Variants of a minibinder against a lipoyl-binding domain-containing protein

The target was a lipoyl-binding domain-containing protein from Pseudomonadota, or possibly one domain of it.

Target sequence: MARMTLKVPKGAVSMQNGTIAEWFVAAGDTVAIGQLIYAIETEKTTLEVESPFAGIITPLAEVGQTLPVGAPVATIES

Starting binder sequence: SPAARGMAAAELRYRRAAARIIMALIIERLRKDPNFSRITVSHYRDNVMEALEIFPEDADLLQLRAFLERRIAYLERKEAEEARNGRYNQ

This is the structural model for those sequences.
């Protein structure tokens, strides 16, 4: 069993922050590798993020929250 | 490491086991499907770096980080080239 932390990814070279636009899954959901889990909006574009791990997801950020690159967004427990 | 200095032996054993599981998950997925996006590879790199905070001299973790960083750099270059080519061709 492992707990993995997902952090705000760097979407573009100049990206410093992103705002959570949408969650496609809810806390406690079982997610598969490649499943879309959330969208994050930047000044230039919106990124749709796929899960890199399979397991039970716990979002750590809410829709509308602005976070810097590298901030925790969710955990996935395998 | 400074992060490991204050941990009980049992906690260190747990954290090392968790790091090995995470490495195995990453390696298995990269072997099965090497076409992951840069963002997905960045998540893998982030989790390896968290483990390196506890075990900074772990050779396997260092090697995996180096591989993931090279992959990220490659994908960044490819994305930049595709953006330029797409803009030019439109």

Every structure and outcome described here was a computed view of the interface, not a laboratory measurement.

Round 1. The starting binder served as the first working design. Its Asp46, which lay in helix 2 against the target's Lys7, was changed to Glu. Predicted affinity went sharply down. No reliable bound arrangement emerged, and Asp46 stayed. Since both residues are acidic, the extra length of glutamate was the likely difficulty.

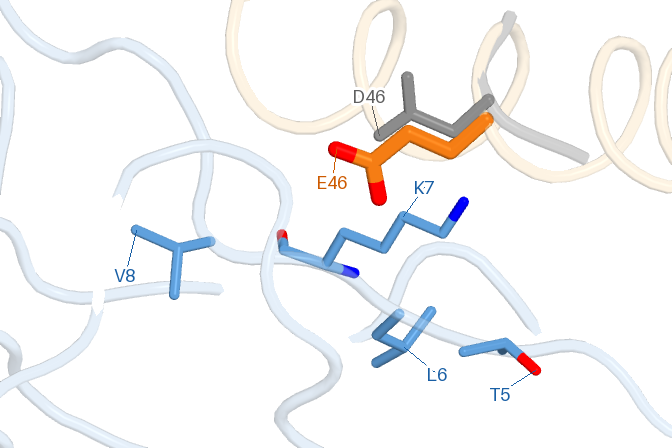
Asp46 to Glu, overlaid on the earlier design's pose, with the old side chain gray, the new one orange, and target residues Thr5, Leu6, Lys7 and Val8 blue. Dashes in these pictures mark polar contacts in a single prediction; the discussion ignores those that don't recur across predictions.

Round 2. Arg38 to Asn replaced a helix 2 residue that hydrogen-bonded to the target's backbone at Lys10 and Gly11. Carrying Asn38, the binder was predicted to bind worse than the working design. Its placement became uncertain, and Arg38 was retained. Asparagine can also donate hydrogen bonds, but may have been too short to reach this loop.

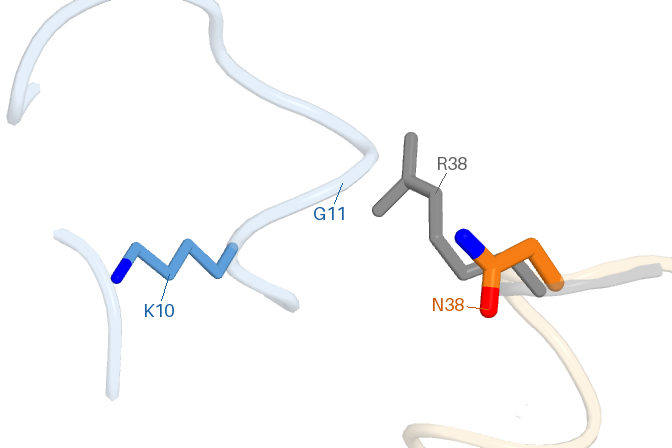
Arg38 to Asn, with the target's Lys10 and Gly11.

Round 3. Ile22 to Lys altered a helix 1 residue resting on the target's Met4. The replacement probably left the binder holding far less tightly, according to the prediction. The complex could not be modelled with confidence, and Ile22 stayed. A charged amine was presumably a poor partner for the nonpolar methionine side chain.

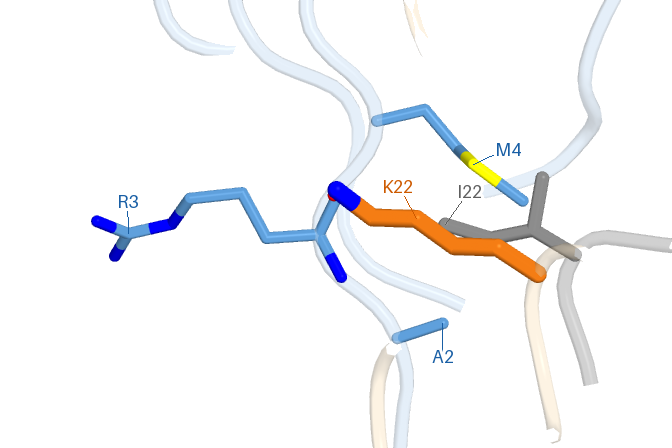
Ile22 to Lys, beside target residues Ala2, Arg3 and Met4.

Round 4. Glu50 to His changed a helix 2 residue that lay against the target's Lys7 and formed a salt bridge with it. Computed affinity fell steeply. The variant had no dependable pose and was dropped. Histidine is mostly uncharged at neutral pH, so loss of the charge pairing was a plausible cause.

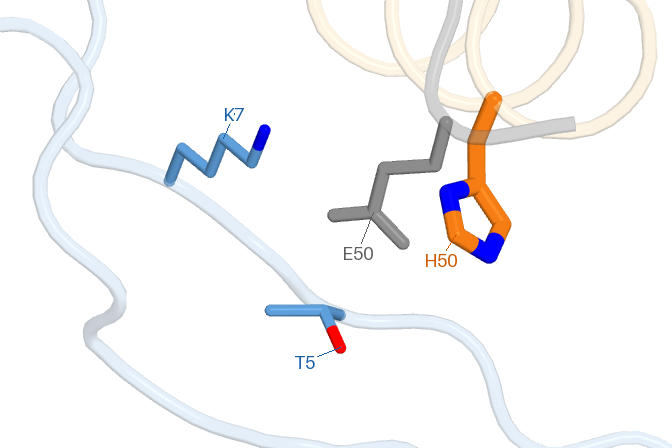
Glu50 to His, with the target's Thr5 and Lys7.

Round 5. Ile39 to Val shortened a helix 2 side chain in contact with the target's Pro9 and Leu47. With valine there, the binder was expected to bind worse than the working design. No clear binding mode was found, and Ile39 remained. Valine keeps the branching and nonpolar character of isoleucine, which suggested that reach mattered here.

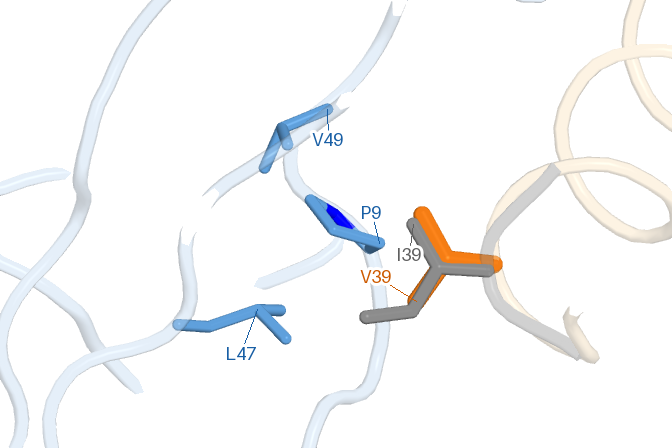
Ile39 to Val, near target residues Pro9, Leu47 and Val49.

Round 6. Tyr44 to Met replaced a helix 2 residue that sat against the target's Pro52 and Phe53 and hydrogen-bonded to the Pro52 backbone. The prediction was that this left the binder attached much less tightly. Its position on the target was unresolved, and Tyr44 was kept. Methionine offers neither an aromatic ring nor a side-chain hydrogen-bond donor, and either absence could have mattered.

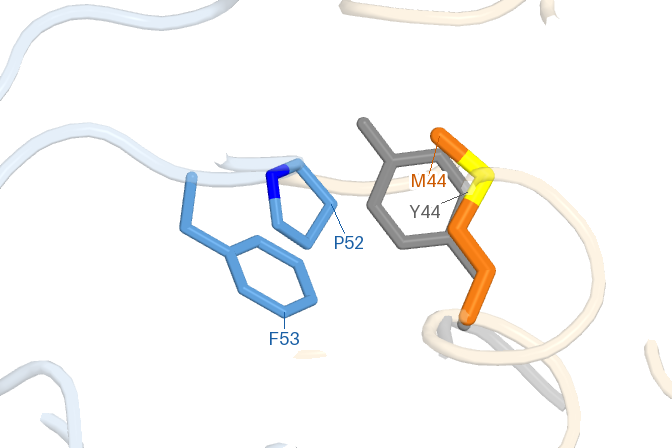
Tyr44 to Met, with the target's Pro52 and Phe53.

Round 7. Ile21 to Lys changed a helix 1 residue touching the target's Ala2. Predicted affinity stayed about level, and the working design kept Ile21. Lysine also lay against Ala2, perhaps making the contact with its hydrocarbon stem while its charged tip remained in water.

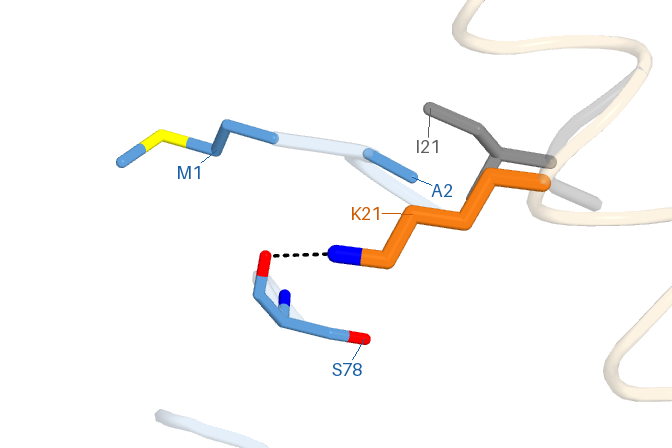
Ile21 to Lys, near target residues Met1, Ala2 and Ser78.

Round 8. Asp46 to Pro returned to the helix 2 position that leaned on the target's Lys7. Carrying proline, the binder was predicted to bind far worse than the working design. It could not be placed reliably and was set aside. Proline removed a negative charge near the lysine and, lacking a backbone amide hydrogen, may also have distorted the helix.

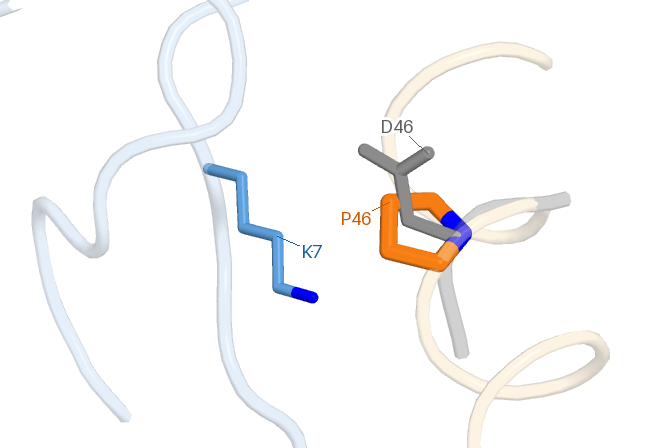
Asp46 to Pro, overlaid on the earlier design's pose, with the target's Lys7.

Round 9. Ala18 to Glu lengthened a helix 1 residue that only grazed the target's Ala2. By the prediction, this probably left the binder gripping far more tightly, and the variant became the working design. Glu18 settled against Ala2 and hydrogen-bonded to the backbone of the target's Arg3. The longer side chain apparently brought an acceptor to a strand that alanine could scarcely reach.

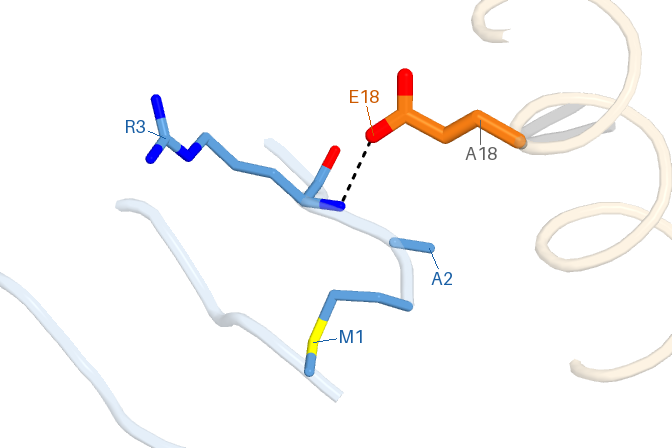
Ala18 to Glu, beside target residues Met1, Ala2 and Arg3.

Round 10. Arg29 to Asp reversed the charge of a helix 1 residue lying on the target's Ile33. Modelled affinity dropped by a wide margin. No trustworthy pose resulted, and the replacement was discarded. A short, strongly hydrated carboxylate may have been ill suited to the neighbourhood of isoleucine, and aspartate also tends to destabilize helices.

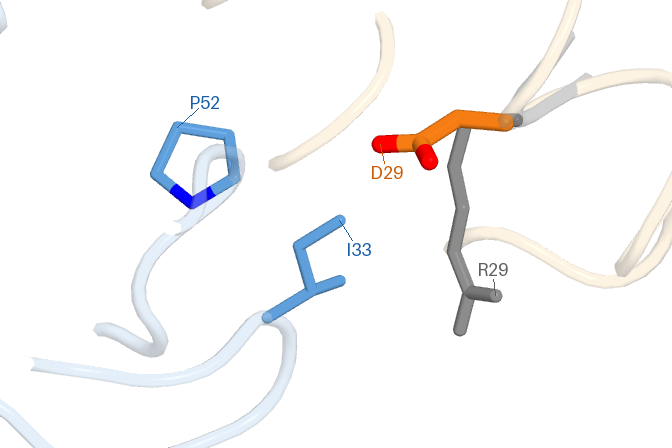
Arg29 to Asp, overlaid on the earlier design's pose, with the target's Ile33 and Pro52.

Round 11. Tyr44 to Trp enlarged the ring that met the target's Pro52 and Phe53 and bonded to the Pro52 backbone. With tryptophan, the binder was expected to bind much like the working design, which retained Tyr44. Trp44 preserved the hydrogen bond and the Phe53 contact but no longer packed against Pro52, and the binder's Leu25 lost touch with the target's Met4. Set beside the methionine result, this suggested that an aromatic ring bearing a donor was what counted.

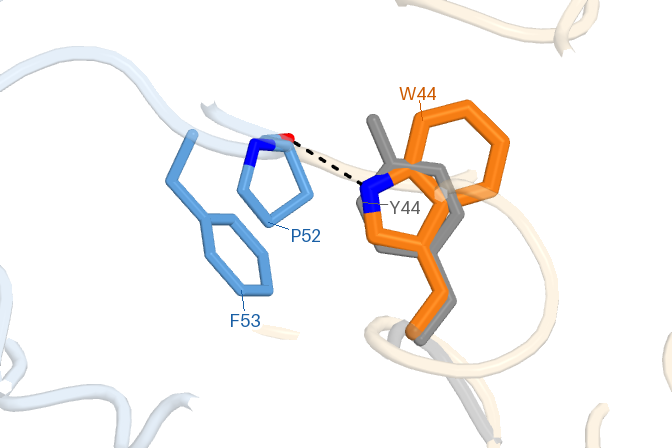
Tyr44 to Trp, with the target's Pro52 and Phe53.

Round 12. Glu50 to Asp shortened the binder acid that both rested on the target's Lys7 and paired with its charge. The replacement probably tightened binding, as computed, and it joined Glu18 in the working design. Asp50 kept the salt bridge without the packing. The contacts alone did not explain the gain, although a shorter side chain may give up less freedom on pairing.

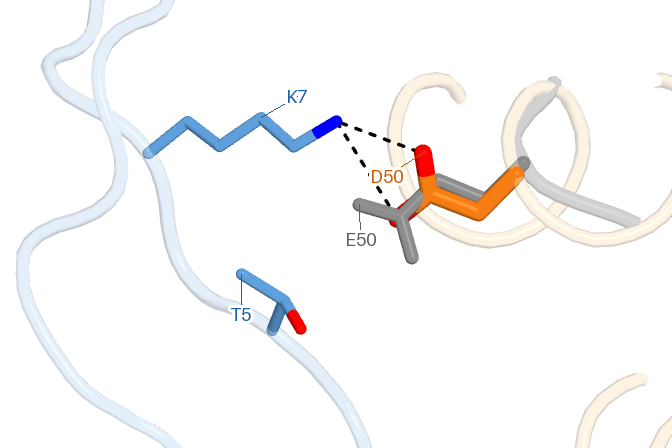
Glu50 to Asp, beside target residues Thr5 and Lys7.

Round 13. Asn47 to His changed a helix 2 residue that touched the target's Met4 and Phe53 and hydrogen-bonded to its backbone at Thr5. Predicted affinity went far down, so Asn47 stayed. Histidine kept those interactions and added packing against Thr5, while the binder's Ile21 parted from the target's Ala2. These shifts hardly accounted for so large a loss, but the bulkier ring may have disturbed the seating of the helices.

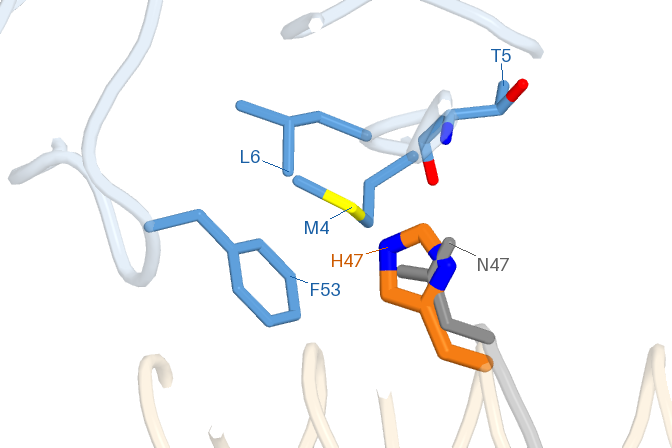
Asn47 to His, with target residues Met4, Thr5, Leu6 and Phe53.

Round 14. His43 to Lys replaced a helix 2 ring that contacted the target's Leu6 and Pro52 and hydrogen-bonded to its backbone at Lys7. Carrying Lys43, the binder was predicted to bind far worse than the working design. No well-defined complex emerged, and His43 remained. A flexible, charged chain probably could not reproduce the ring's combination of compact packing and directed hydrogen bonding.

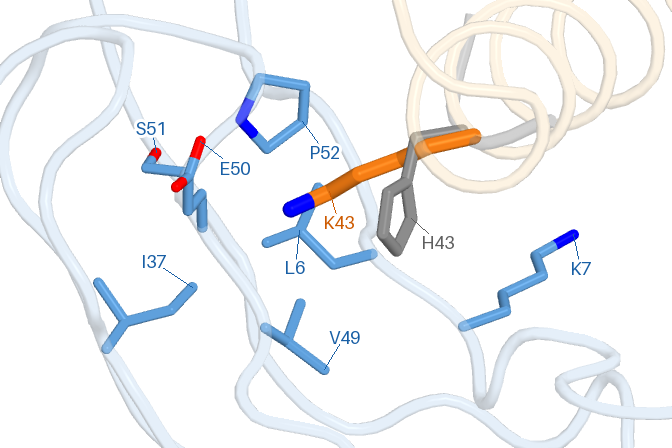
His43 to Lys, overlaid on the earlier design's pose, with target residues including Leu6, Lys7, Val49 and Pro52.

Round 15. Asp50 to Arg reversed the charge on the binder's side of the salt bridge to the target's Lys7. In the prediction, this left the binder holding less tightly, and Asp50 was kept. Arg50 lay against the target's Thr5 and hydrogen-bonded to it, but brought a positive charge close to Lys7. Repulsion and the missing salt bridge seemed to outweigh the new contacts.

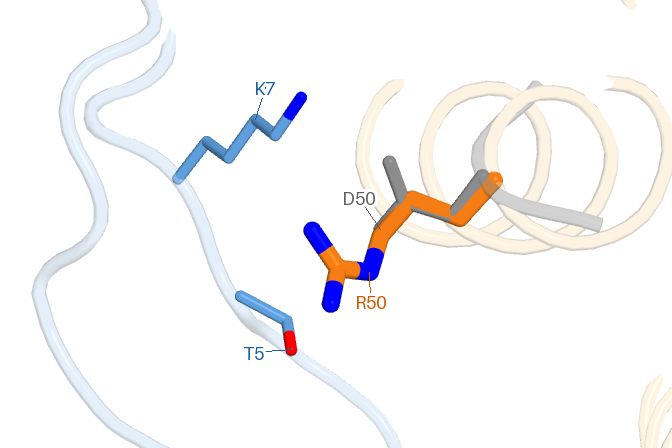
Asp50 to Arg, with the target's Thr5 and Lys7.

Round 16. Arg29 to Ala cut back the helix 1 side chain that rested on the target's Ile33. Computed affinity went up, and Ala29 entered the working design. Alanine only brushed Ile33, but Phe36, in a binder loop, now packed against that residue. Removing arginine may have admitted a better nonpolar partner, without the charge or helix penalty of aspartate.

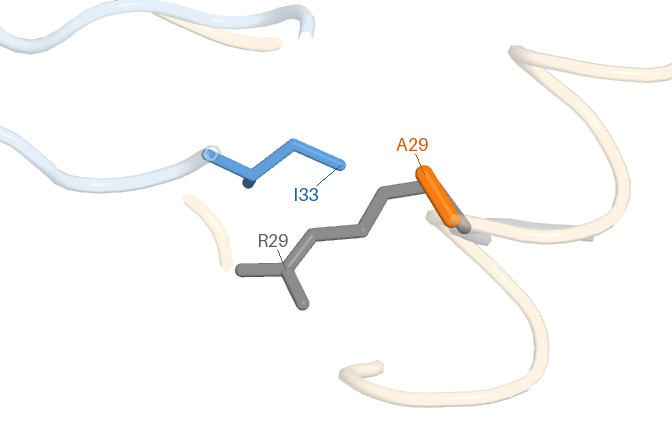
Arg29 to Ala, beside the target's Ile33.

Round 17. Glu18 to Phe exchanged the helix 1 acid that touched the target's Ala2 and bonded to its backbone at Arg3. With phenylalanine, the binder was expected to bind far worse than the working design, which kept Glu18. The ring lay against the target's Met1 and Ala2, but the hydrogen bond vanished, as did the contact between the binder's Ile22 and Ala2. Nonpolar bulk appeared to be no substitute for the backbone bond.

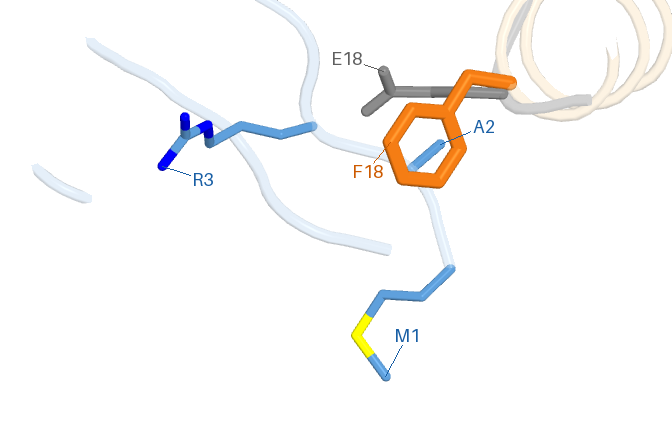
Glu18 to Phe, with target residues Met1, Ala2 and Arg3.

Round 18. Ile22 to Val trimmed a helix 1 residue that by then contacted the target's Ala2 as well as Met4. The binder probably held about as tightly as before, by the prediction, and Ile22 was retained. Valine gave up Ala2 but still met Met4. Together with the lysine result, this pointed to nonpolar contact with Met4 as the position's main contribution.

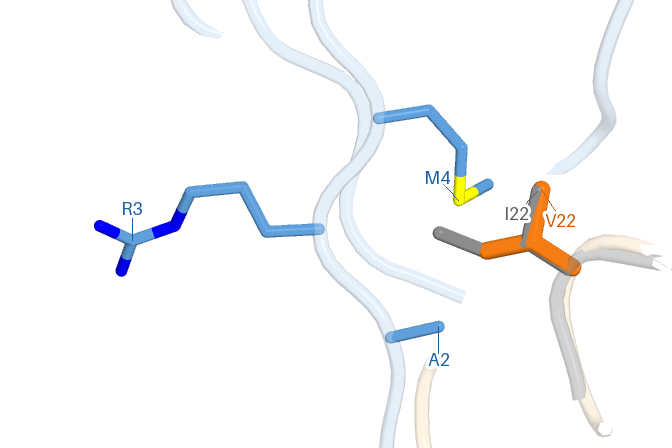
Ile22 to Val, beside target residues Ala2, Arg3 and Met4.

The highest-ranked design of the series was that of round 16, which combined Ala18 to Glu, Arg29 to Ala and Glu50 to Asp. It was predicted to bind far better than the starting binder, and its interface was modelled with confidence.

Final binder sequence: SPAARGMAAAELRYRRAEARIIMALIIEALRKDPNFSRITVSHYRDNVMDALEIFPEDADLLQLRAFLERRIAYLERKEAEEARNGRYNQ

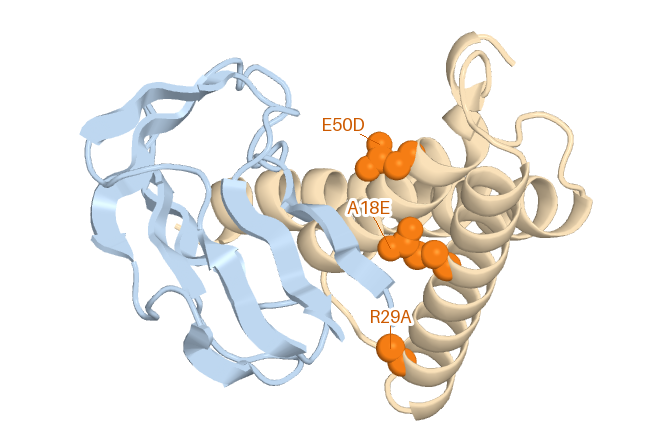
The whole final complex, with the target pale blue, the binder pale orange, and the side chains that differ from the start as orange spheres.

The predictions favored a binder whose side chains reached the target's backbone: Glu18 to the strand at Arg3, Asn47 at Thr5, His43 at Lys7, Arg38 at the loop bearing Lys10 and Gly11, and an aromatic donor, Tyr44 or Trp44, at Pro52. Beside the target's Lys7 they favored short acids, with aspartate preferred to glutamate at binder positions 46 and 50.

For nonpolar contacts, they favored isoleucine or valine at binder position 22 against the target's Met4, isoleucine at 39 against its Pro9, and alanine at 29, with the binder's Phe36 meeting the target's Ile33. Binder position 21 accepted either isoleucine or lysine. The binder changes to avoid, on the same computed evidence, were phenylalanine at 18, lysine at 22 or 43, aspartate at 29, shorter side chains at 38 or 39, loss of the ring at 44, glutamate or proline at 46, histidine at 47, and loss of the negative charge at 50.